# Mutations in a minibinder against a bacterial JAB domain-containing protein

The site on this bacterial JAB domain-containing protein posed a mixed chemical problem. Aromatic and aliphatic side chains lay among polar loops and charges of both signs, so a binder had to cover greasy surface without stranding polar groups. The starting design, a 74-residue minibinder, approached it with two helices joined by a loop.

Target sequence: MVDVYLSLPAFLTMVSSAAEVYRQETVGYLVGYPTKSNFVVEYAVPFQAVDSSDSVVYVDENRTARINRIINRLAEGLEIVGTFHSHAGLGSRKALPLPSEADVNHVLPDEIELIVALNPKKKEVRWQEGNYTVYGTVDDLHVEIGGFMRTGSGRGWKRLHINCSPITGVRP

Starting binder: DFERELEEARRELERIRDRILRELEEENRERGRNYNIEVFQRFFEDHMRRAVEFRIRIHLLDLDRDRDRDRRRR

Co-folded model of the target and the binder:
Amino acid sequence: MVDVYLSLPAFLTMVSSAAEVYRQETVGYLVGYPTKSNFVVEYAVPFQAVDSSDSVVYVDENRTARINRIINRLAEGLEIVGTFHSHAGLGSRKALPLPSEADVNHVLPDEIELIVALNPKKKEVRWQEGNYTVYGTVDDLHVEIGGFMRTGSGRGWKRLHINCSPITGVRP
Amino acid sequence: DFERELEEARRELERIRDRILRELEEENRERGRNYNIEVFQRFFEDHMRRAVEFRIRIHLLDLDRDRDRDRRRR
Repeated sequence: MVDVYLSLPAFLTMVSSAAEVYRQETVGYLVGYPTKSNFVVEYAVPFQAVDSSDSVVYVDENRTARINRIINRLAEGLEIVGTFHSHAGLGSRKALPLPSEADVNHVLPDEIELIVALNPKKKEVRWQEGNYTVYGTVDDLHVEIGGFMRTGSGRGWKRLHINCSPITGVRP
Repeated sequence: DFERELEEARRELERIRDRILRELEEENRERGRNYNIEVFQRFFEDHMRRAVEFRIRIHLLDLDRDRDRDRRRR
């Protein structure tokens, strides 16, 4: 099982950026480092590309290289470990923190992908761990964060176990 | 009680921290990786501190709710 340890700063950035443009997919970079068995995510950096409404076209190697240089210069021991994006519930369609086929196809080997699923709040829910996820309510939203990575050269993928103790608290 | 549960949870986080530290040190030694042990240690210490503080805050809020409920029953 692969664990992701999500910092409070990364969590806040992912949720707030996804909520700000609810109906429009948010995409960004995850900054941290891998361990042997796990990943640490210390920061999330939302991508400010003009074409964010068309998430498939955010490819810009110059922007990625610039971000890498800035991170390497300023944030000793940190690297881009993957990306995150959002799913928004619309009407009767519930957003799920699970990858589509396209999501799986676009994830690079050895990188992680986190998914912030946003839906209208139905009741107050305290932040807690779910099945591989972290979820709760804030403002008028129910938010669930899940993740995945590829399991080989094919189309296989596995769920990541999301840990965000700063927001869920210490569990027995 | 709450204090015992909190201490047990803190110890669980410490075991996770120590396991990850051993993995990082092993990867550095055996595979020539260059993981920054100090960066991880500072991260996880903050991670644990915040988790403990949050659990305490939630416990105190639950105690206030129980006290308010008791008053209304009088």

All structures and binding effects described here were computed, not measured. Each candidate was built from and compared with the parent sequence, meaning the best design up to that point. Mutations always refer to the binder.

## E23W/E27D

The E23W/E27D variant was predicted to bind less tightly than the parent sequence. In the first helix, both glutamates had rested against target K36, and E23 had hydrogen-bonded to target S37. The variant could not be placed reliably, so the cause stayed uncertain, though a bulky indole and a shortened acid may have fitted this polar loop poorly.

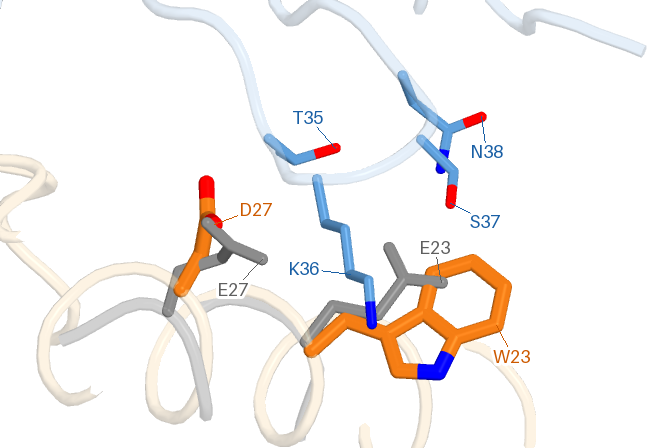
E23W/E27D overlaid on the parent pose near target T35, K36, S37 and N38, with old side chains gray, new ones orange and target residues blue. These views use one predicted model apiece and draw its polar contacts as dashes; the text counts only contacts that most of the models share.

## F44M

In the F44M variant, the binder's modelled hold on the target was weaker. F44, in the second helix, had leaned on target Y5. No dependable pose emerged, but flexible methionine was plausibly a poor substitute for a rigid ring against that tyrosine.

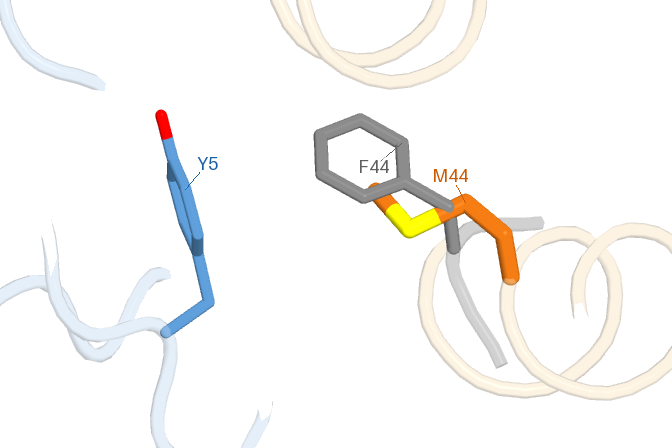
F44M beside target Y5.

## A51Y

Relative to the parent sequence, A51Y made the predicted interaction weaker. The small A51, in the second helix, had sat against target S165. Tyrosine may have been too large for the space, although no trustworthy placement was available to show it.

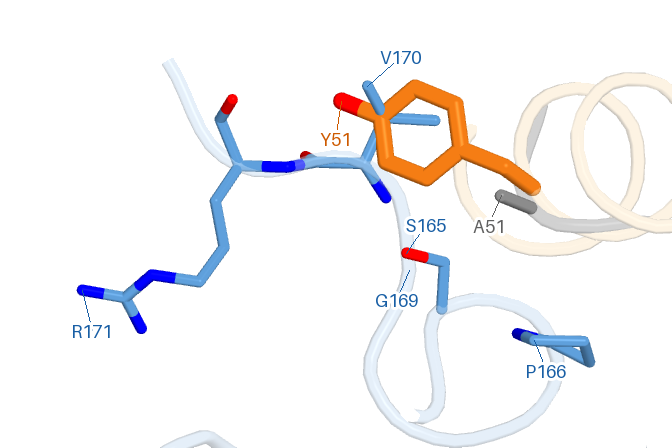
A51Y overlaid on the parent pose near target S165, P166 and V170.

## E23N/F40L/F43Y

With E23N/F40L/F43Y in the sequence, expected affinity was lower. Binder F40 had covered target Y33 and V40, while F43 had met target Y5, S7, V40 and E42. The candidate shrank the former, added a hydroxyl to the latter and shortened the side chain reaching target S37. Its pose was unresolved, and no single mutation could be blamed.

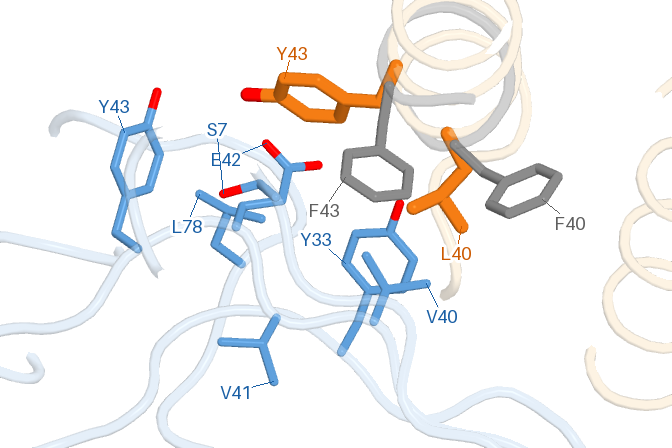
F43Y and F40L overlaid on the parent pose near target S7, Y33, V40 and E42.

## H47Y/R55Q

H47Y/R55Q gave a large predicted gain in affinity. In the second helix, H47 had rested on target S165 and P166. Y47 kept those contacts, reached target Y5 and C164, and hydrogen-bonded to both the side chain and backbone of S165. R55 had only grazed target V170, whereas Q55 hydrogen-bonded to its backbone. Both residues apparently satisfied polar groups beside nonpolar surface, though their shares of the gain were not separated. The pair was carried forward.

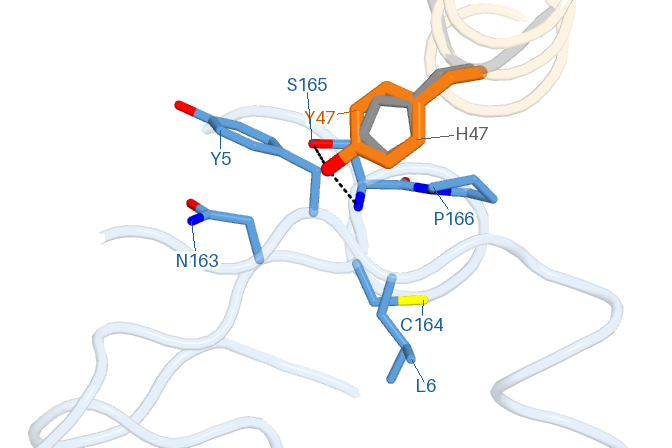
H47Y among target Y5, C164, S165 and P166.

## F54Q

Modelled engagement of the target intensified with F54Q. The phenylalanine had lain along target I167, T168 and G169. Glutamine touched P166, I167 and G169 and hydrogen-bonded to the I167 backbone, something a phenyl ring cannot do. That bond probably outweighed the lost ring and a contact that disappeared between binder E12 and target V170. F54Q joined the parent sequence.

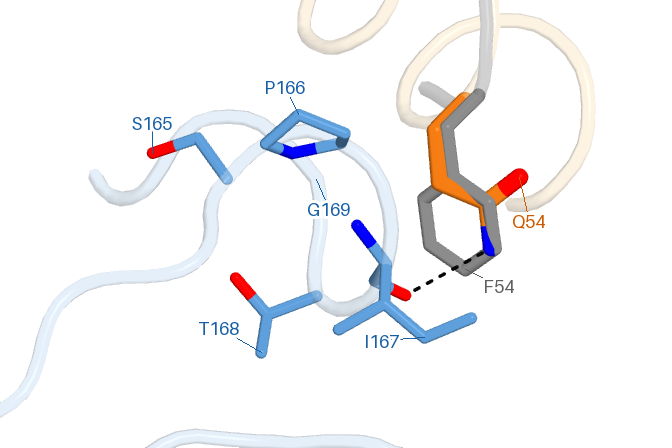
F54Q against target P166, I167, T168 and G169.

## E23Q

The E23Q variant was predicted to bind about as tightly as the parent sequence. Glutamine preserved hydrogen bonds to target T35 and S37 and added one to N38, but gave up contact with K36, including a backbone hydrogen bond. The exchange seemed roughly even, and the candidate was not kept.

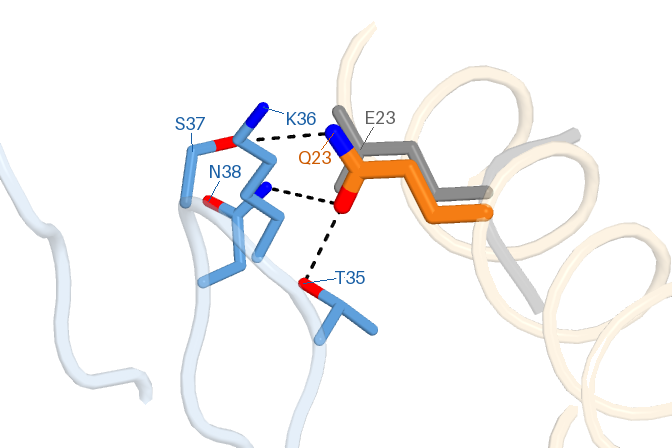
E23Q beside target T35, K36, S37 and N38.

## E23Q/R33K/V39R

In the E23Q/R33K/V39R variant, the computed hold on the target was stronger. Q23 made the same contacts as it had alone, and K33, in the binder's loop, maintained the salt bridge R33 had made with target E79. V39, in the second helix, had scarcely reached target E42, but R39 formed a salt bridge with it and hydrogen-bonded to target Y43. This new charge pair was the likeliest explanation, although V39R was never tested alone. All three mutations were carried forward.

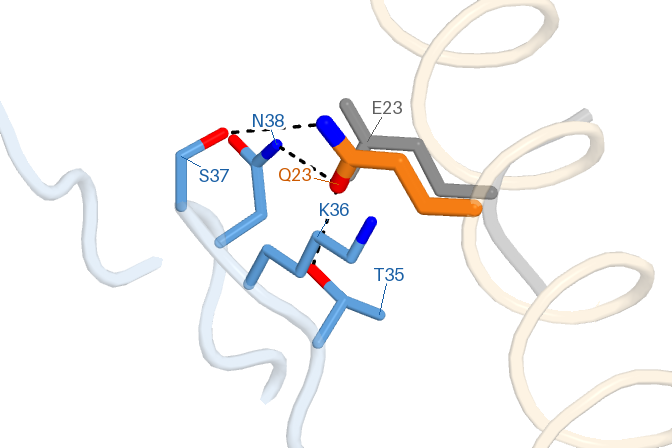
E23Q, one of this candidate's mutations, near target T35, S37 and N38.

## R19N/D46R/R50D

R19N/D46R/R50D made the predicted interaction neither stronger nor weaker. Binder position 19 lost a faint contact with target Y5, position 46 had no lasting partner before or after, and D50 kept target P166 while losing L8. These contacts appeared peripheral, and the parent sequence stayed.

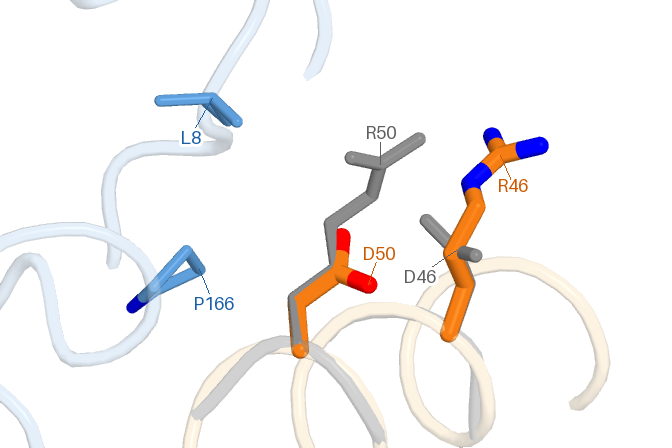
R50D and D46R, with target L8 and P166.

## L24I/E26D/Y35V

With L24I/E26D/Y35V, expected affinity was essentially unchanged. I24 retained target Y33 but lost T35, and position 26 made no steady contact as either acid. In the binder's loop, V35 still met target Y33, P34 and E79, without the tyrosine's hydrogen bond to E79. New backbone hydrogen bonds from binder Q23 to target S37 and N38 may have compensated. The candidate was set aside.

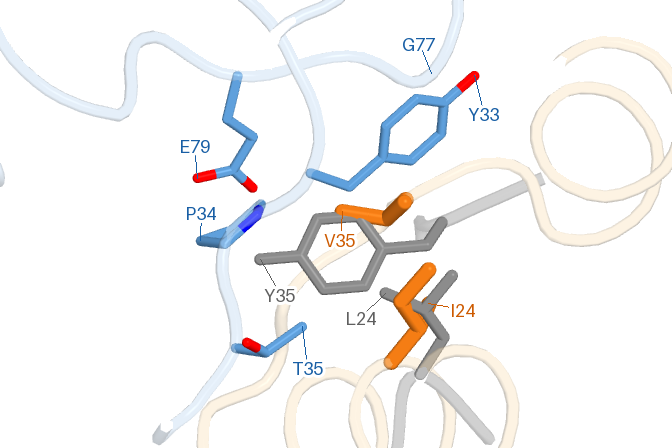
Y35V and L24I near target Y33, P34, T35 and E79.

## L61E

L61E left predicted affinity about level. Leucine, late in the second helix, had lacked a regular partner, while glutamate formed a salt bridge with target R126. Binder D62 already paired with that arginine, which may explain why another acid added little. It was not retained.

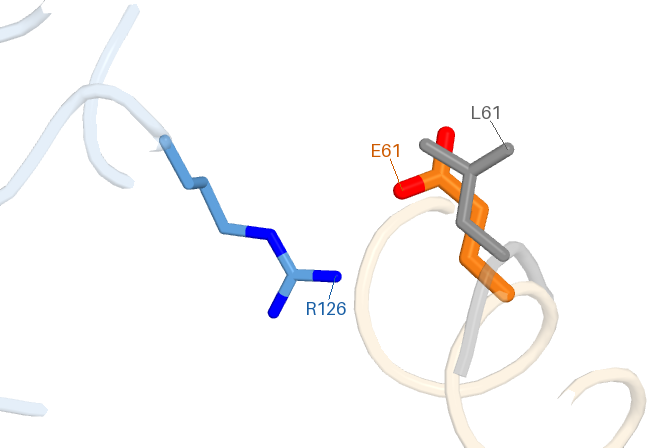
L61E near target R126.

## E8D/E26R

Modelled engagement persisted much as before with E8D/E26R. Neither of these first-helix positions held a steady target contact before or after, which probably made even a charge reversal tolerable. The parent sequence was unchanged.

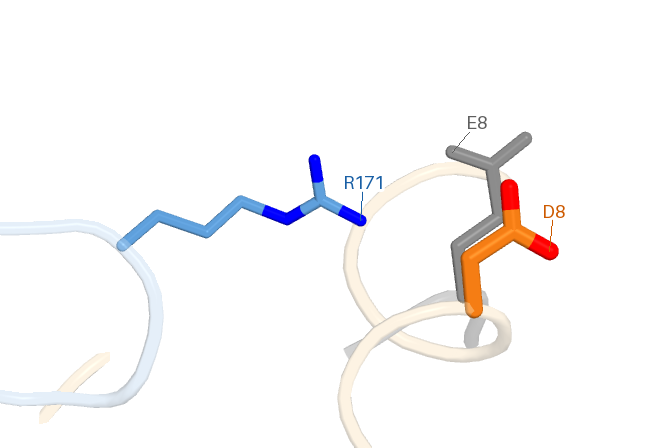
E8D near target R171.

## F40W

The F40W variant was predicted to bind less tightly than the parent sequence. Phenylalanine had spanned target Y33 and V40, but tryptophan touched only Y33. The larger ring seemingly could not settle against both, and F40 stayed.

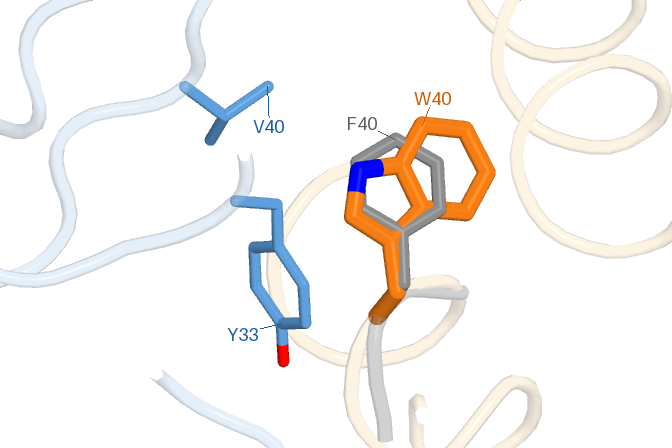
F40W beside target Y33 and V40.

## R19N

In the R19N variant, the computed hold on the target was about the same. Arginine, in the first helix, had brushed target Y5 and N38, and asparagine brushed only N38. Such glancing contacts probably contributed little, and R19 remained.

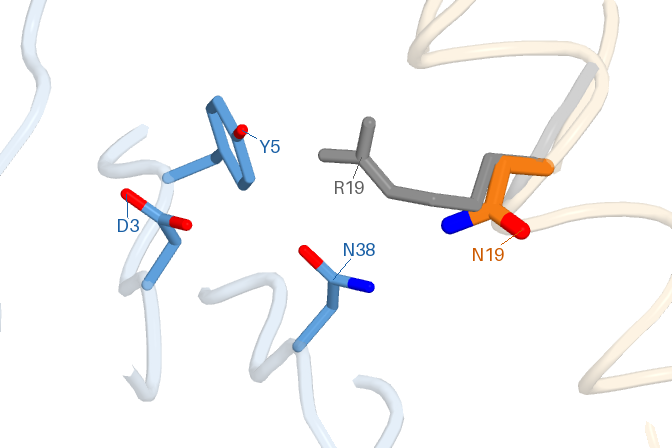
R19N near target D3, Y5 and N38.

## L13R/L24Q/I58Y

L13R/L24Q/I58Y made the predicted interaction far weaker. R13 lost the leucine's contact with target V170, and Q24 left target Y33 and hardly reached T35. Y58 stayed against target R126 and gained a hydrogen bond to the W127 backbone. The pose shifted, pulling binder A9 off target V170 and binder I16 and I20 off target Y5. Despite some new second-helix contacts, polar replacements seemed to have loosened the first helix, though the bulkier Y58 could also have contributed.

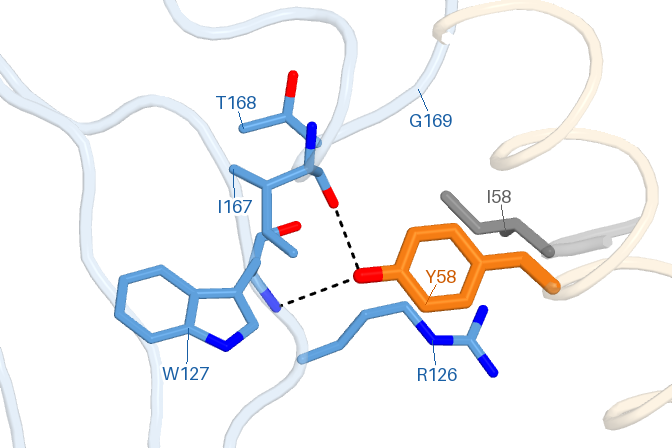
I58Y near target R126 and W127.

## L60E

With L60E in place, expected affinity was practically unchanged. Neither leucine nor glutamate at this second-helix position engaged the target, so the added charge had no evident partner. It was not adopted.

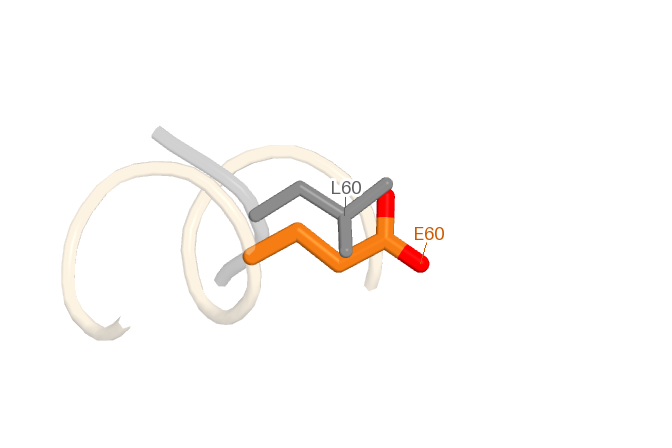
L60E, with no target residue close enough to draw.

## I20T/L24D/N36K

I20T/L24D/N36K gave a large predicted loss in affinity. I20 had covered target Y5, N38 and V40, whereas T20 touched only T35. D24 lost target Y33 but hydrogen-bonded to the K36 backbone. In the binder's loop, K36 replaced the asparagine's light contacts with a salt bridge to target E79. Binder I16 also left target Y5, and Q23 lost target T35. The new polar bonds apparently could not make up for the lost hydrophobic contact, though no mutation was isolated.

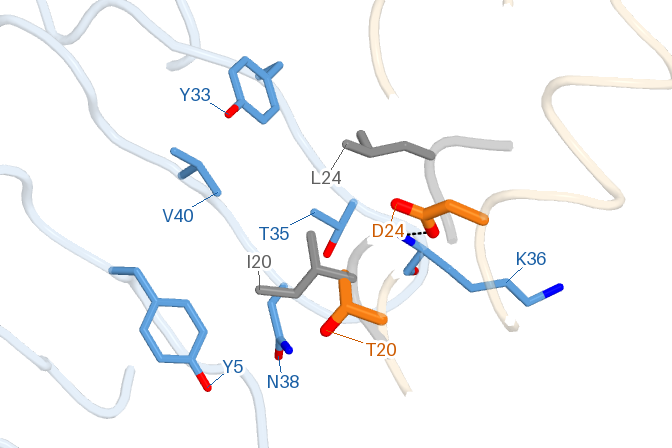
I20T and L24D near target Y5, Y33, T35, K36 and V40.

## D46R/R50D

Modelled engagement stayed about the same with D46R/R50D. Position 46 again had no steady partner, and D50 kept target P166 but not L8. The long arginine at position 50 thus seemed dispensable, at least alongside D46R. The parent sequence stood.

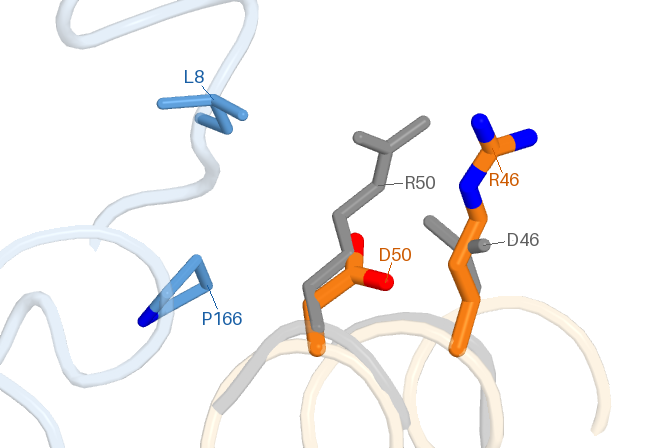
R50D and D46R near target L8 and P166.

## The resulting design

The best design carried E23Q/R33K/V39R/H47Y/F54Q/R55Q. It had a confidently modelled interface and was predicted to bind far better than the starting binder.

Final binder: DFERELEEARRELERIRDRILRQLEEENRERGKNYNIERFQRFFEDYMRRAVEQQIRIHLLDLDRDRDRDRRRR

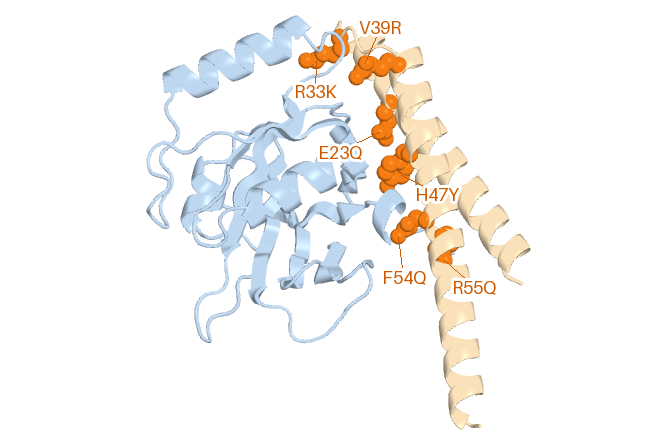
The final complex, with the target pale blue, the binder pale orange and side chains that differ from the start as orange spheres.

## What this target wanted from a binder

The predictions favored hydrophobic residues at binder positions 13, 16, 20 and 24, covering target V170, Y5, V40 and Y33. They also favored keeping phenylalanine at 40 and 44, and perhaps at 43, which was changed only in combination, along with a small residue at 51.

Along target S165 to V170, the preferred side chains could both make close contact and hydrogen-bond to backbone: tyrosine at 47 and glutamine at 54 and 55. Position 23 accepted glutamate or glutamine against the target's T35 to N38 stretch. The best model paired binder R39 with target E42, K33 with E79, and D62 with R126.

The predictions argued against extra bulk at 40 or 51 and against combinations that made the first helix's hydrophobic face polar. Changes tried at 8, 19, 26, 46, 50, 60 and 61 made little difference, and a new salt bridge or hydrogen bond did not by itself ensure a predicted gain.